# Designing a minibinder for an integron gene cassette protein

A methionine on one of the target's strands lies beneath the starting binder's last helix, in a site that combines greasy side chains with charged ones. The target is a bacterial integron gene cassette protein, and the binder is a 68-residue minibinder with three helices. Every structure and every effect on binding here is computed rather than measured.

Target sequence: MTPERFNEIVGEIKDRFGVESEFEEEIEDIPEGKLSGIIFVTPVGKMKLEFSRTPSVVDSKTIYSKLQGSAGDTEYTYDLDDIKYSMKAYKDENGEWIEVEKTGLF

Starting binder: QEELERLRSMSYREKLELIMRVLTSFKEIIIRVFPPAPGEEPDPDDEEDYETLWSVALHIARSILNSQ

Structure prediction before any mutation:
């Protein structure tokens, strides 16, 4: 997936469905992480198509100390030159966004 | 909610026609965005993105069928 391909998908959806809104926001605690997409109207209600860009994790370390409270901290190192992209779809169920499962045709 | 009530009032034939329209729309999107490359195997990431779009179409179709 690329930003250009996602933009193409969004354009095709806009041509065929009503668009309620478009969005772009930063992802908390992820440097240069962004989340964007559209909320569109289908015959069965609203759906959301979401595109994320996140830098690849190069290293992760659990900061460990003799004090037990520090054992749960995880430090991440990102490669800001290696960006991962993904696309996810959600359905609106009673005001909550629930991810549509990718189970193939069935 | 208004979409669901509208679906409940549709005949079975009308539901099938709507489903076919939705499936055709997503097929067209997939074909235009992911054109088959001559002699090239698709990127594995393309398969996941293709499945995401198709899963949207299938969700809509199943919801129309299950509307009562």
């Amino acid at each position: 997936m690329t930003p250009e391909r996602f933009n193409e998908i969004v354009g095709e959806i806009k041509d065929r469905f009503g668009v309620e809104s478009e969005f772009e926001e930063e992802i908390e605690d992820i440097p240069e992480g962004k989340l964007s997409g559209i909320i569109f109207v289908t015959p069965v209600g609203k759906m959301k198509l979401e595109f994320s860009r996140t830098p690849s994790v190069v290293d992760s370390k659990t900061i460990y100390s003799k004090l037990q409270g520090s054992a749960g901290d995880t430090e991440y190192t990102y490669d800001l030159d290696d960006i991962k992209y993904s696309m996810k779809a959600y359905k609106d169920e009673n005001g909550e966004w629930i991810e549509v499962e990718k189970t193939g045709l069935f | 909610q208004e979409e669901l009530e509208r679906l409940r009032s549709m005949s079975y034939r009308e539901k099938l026609e709507l489903i076919m329209r939705v499936l055709t729309s997503f097929k067209e999107i997939i074909i235009r965005v992911f054109p088959p490359a001559p002699g090239e195997e698709p990127d594995p990431d393309d398969e996941e993105d293709y499945e995401t779009l198709w899963s949207v179409a299938l969700h809509i179709a199943r919801s129309i069928l299950n509307s009562q």

Each variant is built on, and compared with, the current lead, which at first is the starting binder. Target residues are marked as such; all others belong to the binder.

## Variant 1: L7V+T52V+S67A

Before we order L7V+T52V+S67A, is it predicted to hurt binding?

Result: No, it is essentially neutral, and the lead stays. In helix 1, the shorter V7 shifts from target V44 to P43, while L4 takes up V44. In helix 3, valine matches threonine's shape and keeps its packing on target M87 and K88. Loop position 67 makes no steady contact either way.

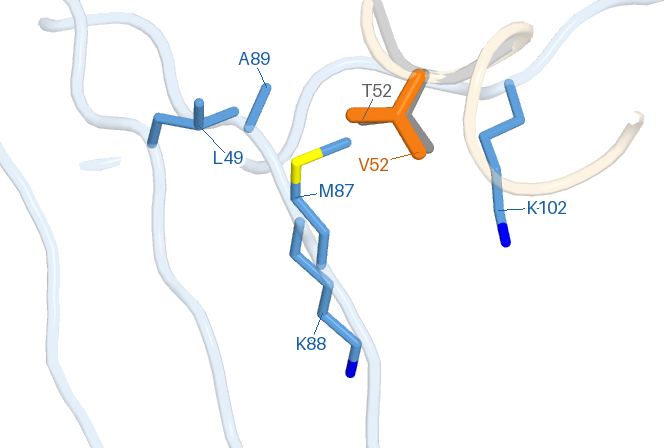
T52V near target M87 and K88, with the old side chain gray, the new one orange and target residues blue. Only one of the repeated predictions is pictured each time, with dashes for its possible hydrogen bonds; the text goes by what most predictions agree on, which may be fewer bonds.

## Variant 2: E28R+I29V+S55A

If the current lead acquires E28R+I29V+S55A, which way is binding expected to move?

Result: Downward, so the edits are dropped. In helix 2, E28 forms a salt bridge with target R16; arginine puts a like charge there instead, a plausible cost. V29 also gives up target I13 and R16 while picking up I9, and A55 loses serine's hydrogen bond to the target E101 backbone.

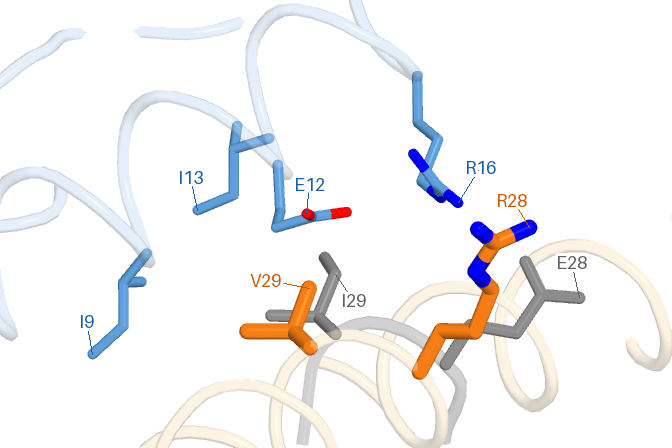
I29V and E28R beside target I9, E12, I13 and R16.

## Variant 3: G39E+T52I+V56I

How would G39E+T52I+V56I change modelled engagement with the target?

Result: It leaves engagement about the same, and the lead stands. I52 keeps target M87 but loses K88, while I56 adds target A89 to valine's contact with M47. These helix 3 sites seem to accept slightly larger branched side chains. Loop position 39 stays clear of the target.

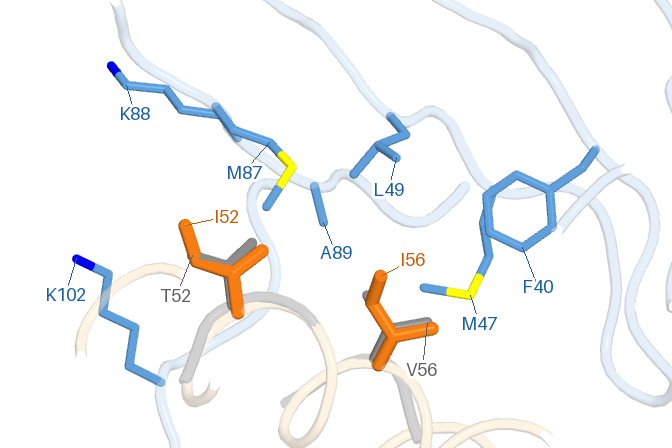
V56I and T52I against target M47, M87, K88 and A89.

## Variant 4: S25A+D45K+D49S+L58E

How is predicted binding affected by S25A+D45K+D49S+L58E?

Result: It isn't, really, so nothing carries forward. S49 loses aspartate's packing and backbone hydrogen bond with target M1, suggesting that these are dispensable or offset by new contacts: A25 meets target F17, and E58 meets target T103. Position 45 only grazes target M1 with either charge.

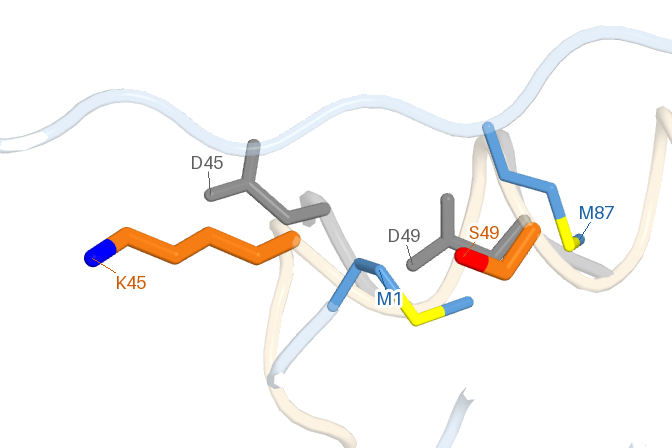
D49S and D45K near target M1 and M87.

## Variant 5: E28D+V33I+S55R+L58A

Is E28D+V33I+S55R+L58A a predicted gain or loss for binding?

Result: Seemingly neither, and the lead is unchanged. The shorter D28 loses the salt bridge to target R16, and E48's bridge to target K102 also goes, so neither looks essential. I33 keeps valine's contacts on the target helix and adds target E12. R55 trades a hydrogen bond for packing on target E101 and K102; position 58 remains peripheral.

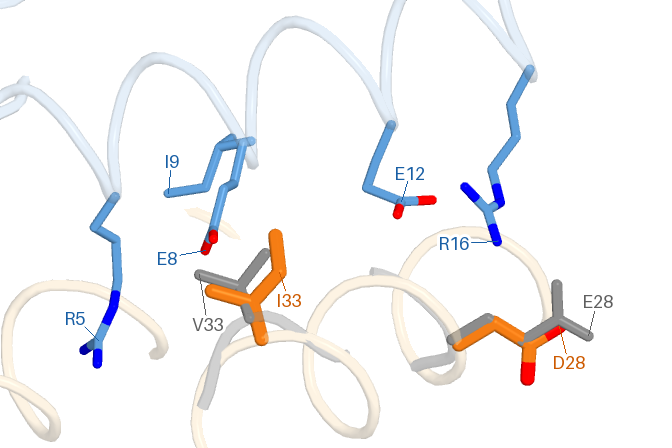
V33I and E28D beside target R5, E8, I9, E12 and R16.

## Variant 6: L18Q+F26L+R32H+E48K

Say we engineer in L18Q+F26L+R32H+E48K: does the model show gain, loss or no real change?

Result: Loss, and the variant is set aside. H32, shorter and mostly uncharged, loses arginine's salt bridge to target E12. K48 cannot pair with target K102, and polar Q18 nearly lets go of target P43. L26 still packs on target F17. The cost may be cumulative.

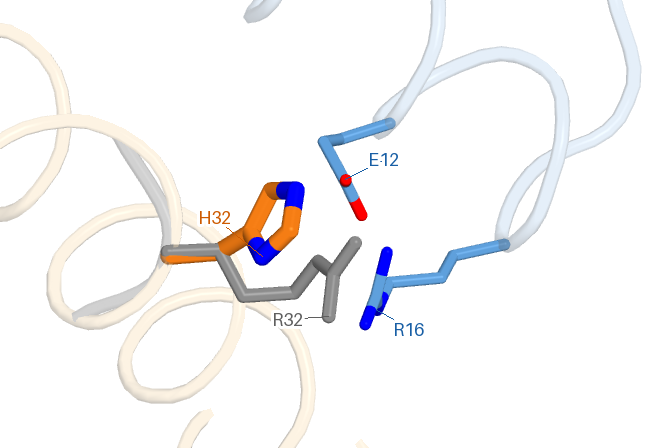
R32H near target E12 and R16.

## Variant 7: F26L+D46H+E51D+V56E

Before we order F26L+D46H+E51D+V56E, is it predicted to hurt binding?

Result: Yes, severely, so the lead stays. The model cannot place this variant reliably, leaving only the old contacts to reason from. V56 rests on target M47, where burying a glutamate would probably be expensive. D46H also removes the acid paired with target R5. F26L shrinks the partner of target F17, and E51D shortens a residue that only brushes target K102.

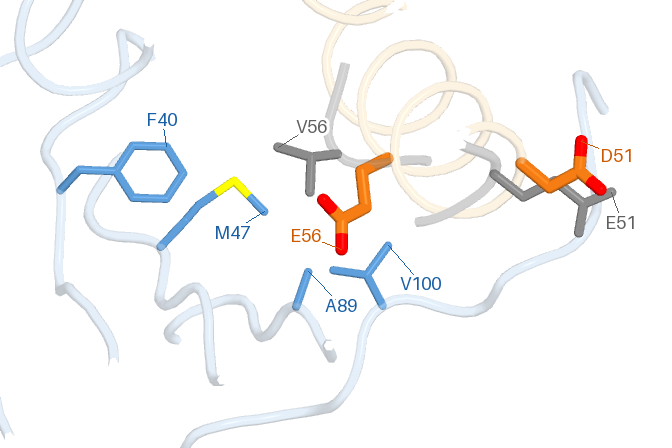
V56E and E51D laid onto the earlier design's pose, with target F40, M47, A89 and V100.

## Variant 8: S25W+E28Y+T52Y

If the current lead acquires S25W+E28Y+T52Y, which way is binding expected to move?

Result: Downward, and the edits are discarded. W25 packs on target R16 and F17, while Y52 extends to target A89 and K102 and hydrogen-bonds to target E99. However, Y28 loses the salt bridge to target R16, and I29 loses target I13 and R16. The large rings may disturb the fit even as they add contacts.

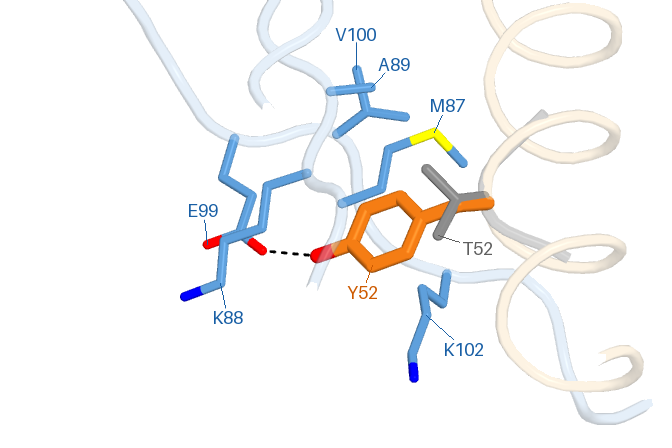
T52Y among target M87, K88, A89, E99 and K102.

## Variant 9: R21E+D46E+T52I+H59Y

How would R21E+D46E+T52I+H59Y change modelled engagement with the target?

Result: It leaves engagement essentially unchanged, so the lead holds. E46 preserves the salt bridge to target R5, and Y59 lies on target M47 and K91 as histidine does. I52 keeps target M87 and trades K88 for K102. The charge reversal at 21 has no steady target partner.

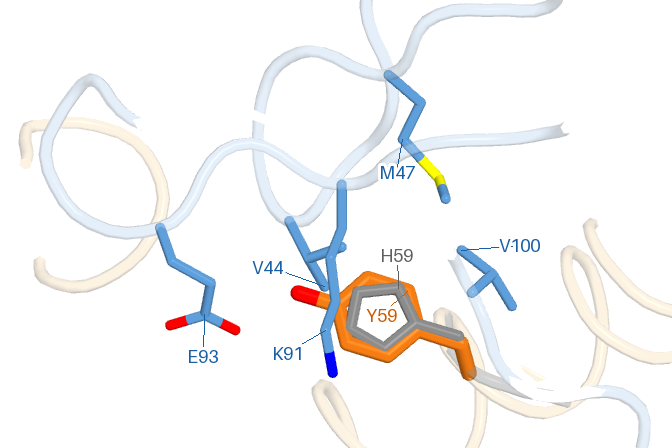
H59Y beside target V44, M47, K91 and V100.

## Variant 10: I29H+V33Q+I64F

How is predicted binding affected by I29H+V33Q+I64F?

Result: Very negatively; the edits are dropped. No reliable docking emerges. In the lead, I29 and V33 cover the target helix around I13 and I9, so polar replacements plausibly spoil a hydrophobic patch. F64 also adds bulk where isoleucine just skims target P43 and V44.

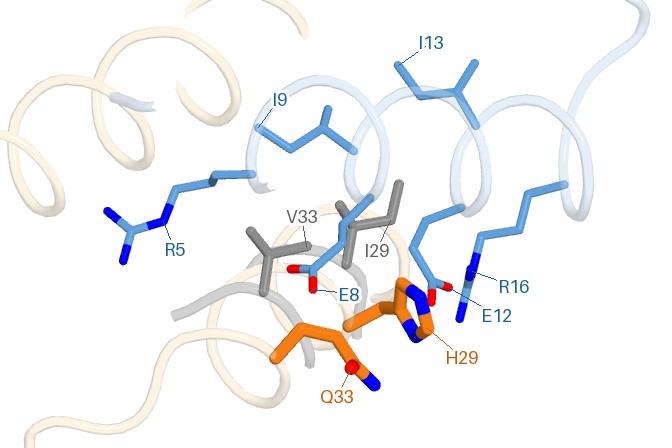
I29H and V33Q laid onto the earlier design's pose, with target R5, E8, I9, E12, I13 and R16.

## Variant 11: V33R+W54I+V56F

Is V33R+W54I+V56F a predicted gain or loss for binding?

Result: Seemingly a large loss, and the lead remains. R33 gains salt bridges to target E8 and E12, I54 reaches target F106, and F56 adds target F40, A89 and V100. Meanwhile I29 loses target I13, and I60 loses target M47. Oversized residues at 33 and 56 may unseat their neighbours, though neither is tested alone.

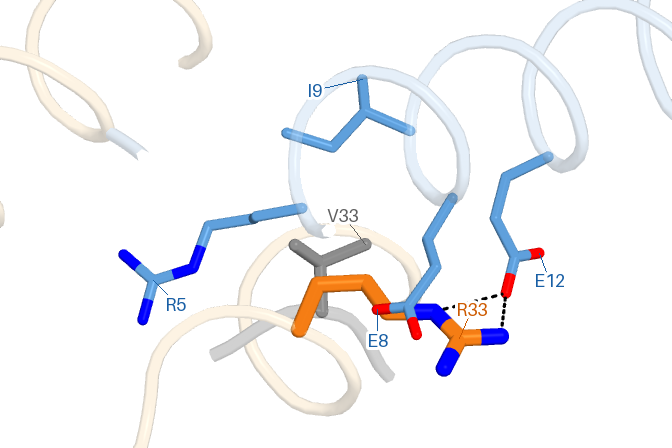
V33R facing target R5, E8, I9 and E12.

## Variant 12: Y50M+T52V+H59Y

Say we engineer in Y50M+T52V+H59Y: does the model show gain, loss or no real change?

Result: Gain, and this becomes the current lead. Flexible, nonpolar M50 packs on the target's terminal F106, where tyrosine makes no steady contact. E51 now packs on target K102 and F106 and hydrogen-bonds to the target G104 backbone. V52 and Y59 keep their predecessors' partners. Both appear earlier in neutral variants, which points toward M50 without isolating it.

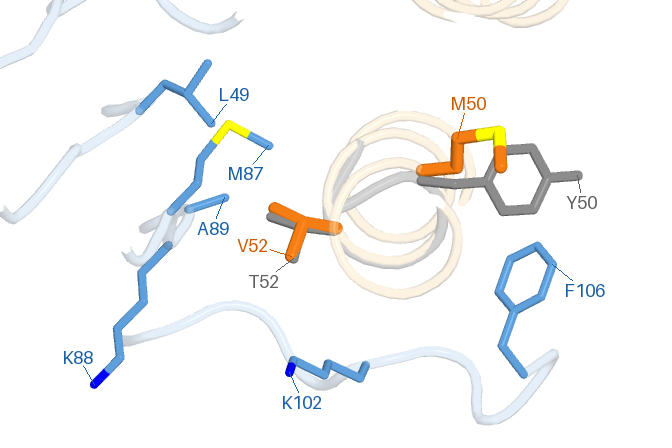
T52V and Y50M with target M87, K88, K102 and F106.

## Variant 13: D46E+L53F+S55L+I64N

Before we order D46E+L53F+S55L+I64N, is it predicted to hurt binding?

Result: Yes, badly, so it is not kept. L53 fits against target I9 and M87, whereas the bulkier F53 retains only I9. L55 packs on target K102 and L105 but loses serine's hydrogen bond to the target T103 backbone. E46 still pairs with target R5, and N64 meets target V44. A poor fit at 53 is one possible cause.

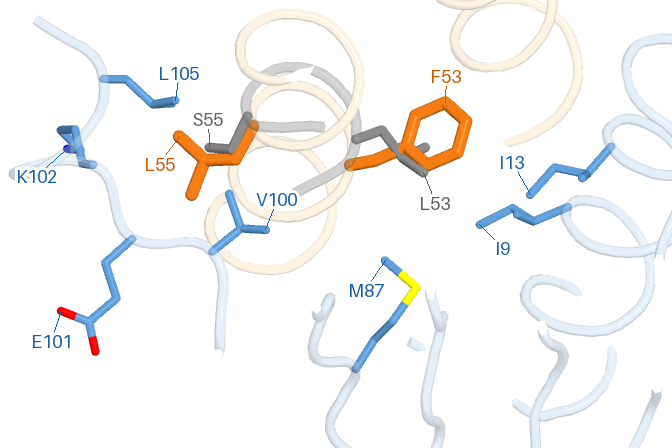
S55L and L53F with target I9, M87, K102 and L105.

## Variant 14: D45P+E47K+D49E+L53T

If the current lead acquires D45P+E47K+D49E+L53T, which way is binding expected to move?

Result: Downward, leaving the lead in place. Small, polar T53 hardly reaches target I9 and M87, probably underfilling leucine's space, and K47 slips off target F106. P45 packs on target M1, and E49 trades a hydrogen bond for wider packing on target M1, R5 and M87, apparently without compensating.

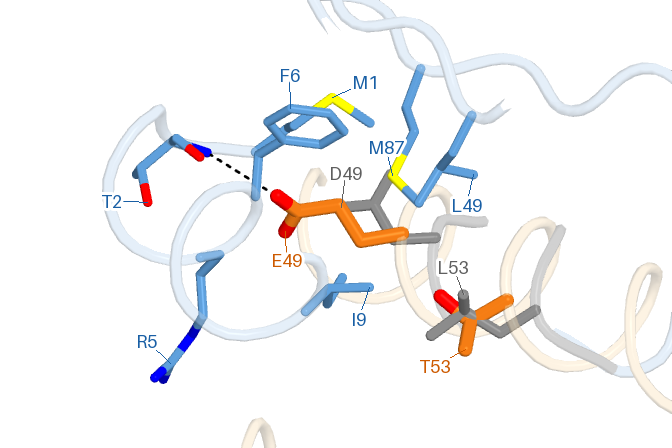
D49E and L53T near target M1, R5, I9 and M87.

## Variant 15: E47Q+L53I+I60V

How would E47Q+L53I+I60V change modelled engagement with the target?

Result: It leaves engagement much as it is, and the lead stands. I53 keeps target I9 and M87, consistent with a need for a leucine-sized aliphatic group. V60 loses target M47 but holds T42 and V44. Q47 makes only glancing contact with target F106.

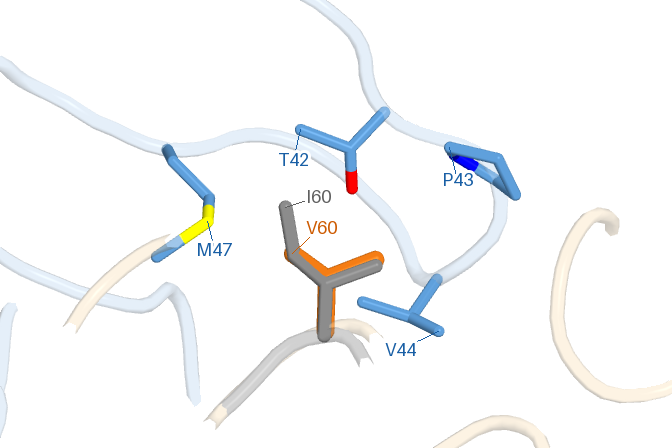
I60V beside target T42, P43, V44 and M47.

## Variant 16: F26V+D49F+L53F+Y59M

How is predicted binding affected by F26V+D49F+L53F+Y59M?

Result: Very negatively, so the edits go no further. V26 loses target F17. F49 packs on target M1, S86 and M87 without aspartate's hydrogen bond, and M59 adds target V100 to M47 and K91. F53 touches target I9, L49 and M87 this time, so lost contact at 53 cannot explain both phenylalanine variants. Crowding might, but the contacts do not settle it.

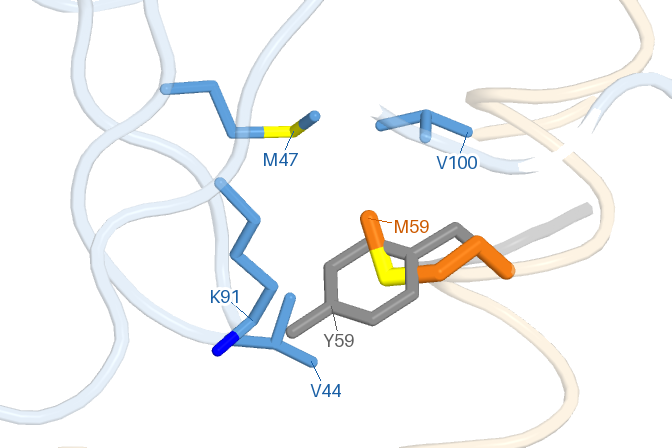
Y59M against target M47, K91 and V100.

## Variant 17: L4M+L7V+E47L+E51D

Is L4M+L7V+E47L+E51D a predicted gain or loss for binding?

Result: Seemingly a gain, and it becomes the current lead. The shorter D51 keeps glutamate's contacts and adds hydrogen bonds to the backbone and side chain of target T103, suggesting a snugger fit to the terminal loop. L47 offers target F106 a nonpolar partner. M4 takes over target V44 as V7 withdraws. E51D also appears in the much poorer variant 7, so any benefit depends on the accompanying residues.

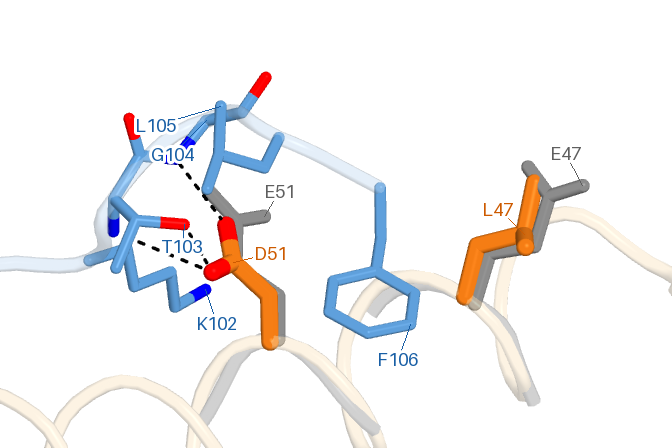
E51D and E47L along target K102, T103, G104 and F106.

## Variant 18: L16Q+L47K+S63T

Say we engineer in L16Q+L47K+S63T: does the model show gain, loss or no real change?

Result: No real change, so the lead stays. K47 still packs on target F106, perhaps through its hydrocarbon stem, which suggests that leucine is not essential there. T63 keeps target V44, and position 16 stays outside the interface. E48 and D51 stop packing on target K102 at no evident cost.

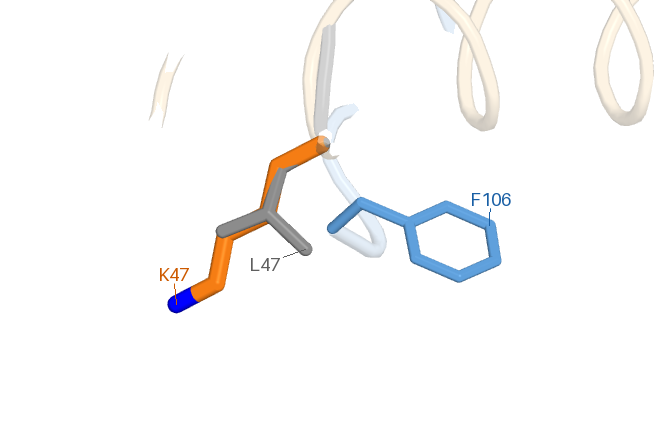
L47K beside target F106.

## Variant 19: V22T+F34D+Y59I+I60L

Before we order V22T+F34D+Y59I+I60L, is it predicted to hurt binding?

Result: Yes, greatly, and it is discarded. In the loop, D34 gains a salt bridge to target R5 but loses the ring's contact with target I9. I59 leaves target M47 for V100, keeping K91. L60 retains isoleucine's partners, while T22 loses a faint touch on target P43. Uncovering hydrophobic surface probably outweighs the new charge pair.

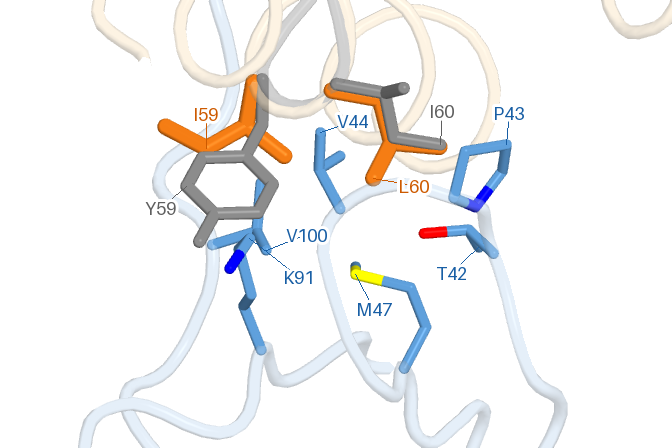
I60L and Y59I near target T42, V44, M47, K91 and V100.

## The final design

The best design is variant 17, which carries L4M+L7V+E47L+Y50M+E51D+T52V+H59Y relative to the start. It is predicted to bind far better than the starting binder, with a confidently modelled interface.

Final binder: QEEMERVRSMSYREKLELIMRVLTSFKEIIIRVFPPAPGEEPDPDDLEDMDVLWSVALYIARSILNSQ

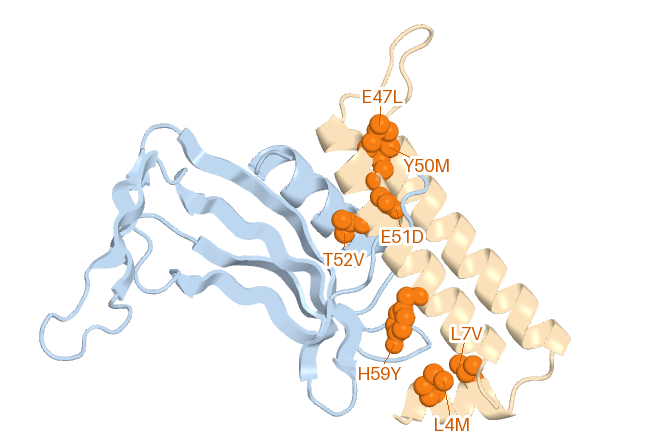
The final complex, with the target pale blue, the binder pale orange and side chains that differ from the start as orange spheres.

## What this target wants from a binder

The predictions favor a closely fitted hydrophobic core, although grouped edits make each preference an inference. Keep I29, V33 or I33, and F34 over the target helix around I9 and I13, with F26 on target F17. Helix 3 suits valine or isoleucine at 52, 56 and 60, leucine or isoleucine at 53, and histidine or tyrosine at 59, covering target M87, M47 and V44.

Both predicted gains add contact with the target's terminal loop. They favor methionine at 50 against target F106 and a short acid at 51 hydrogen-bonding to target T103 and G104. Position 47 is more permissive.

Around the rim, the models favor keeping R32 opposite target E12 and an acid at 46 opposite target R5. Avoid a positive charge at 28, polar or charged replacements in the core, and large rings at 52, 53 or 56. Extra contacts or salt bridges that come at the expense of core packing tend to accompany weaker predicted binding.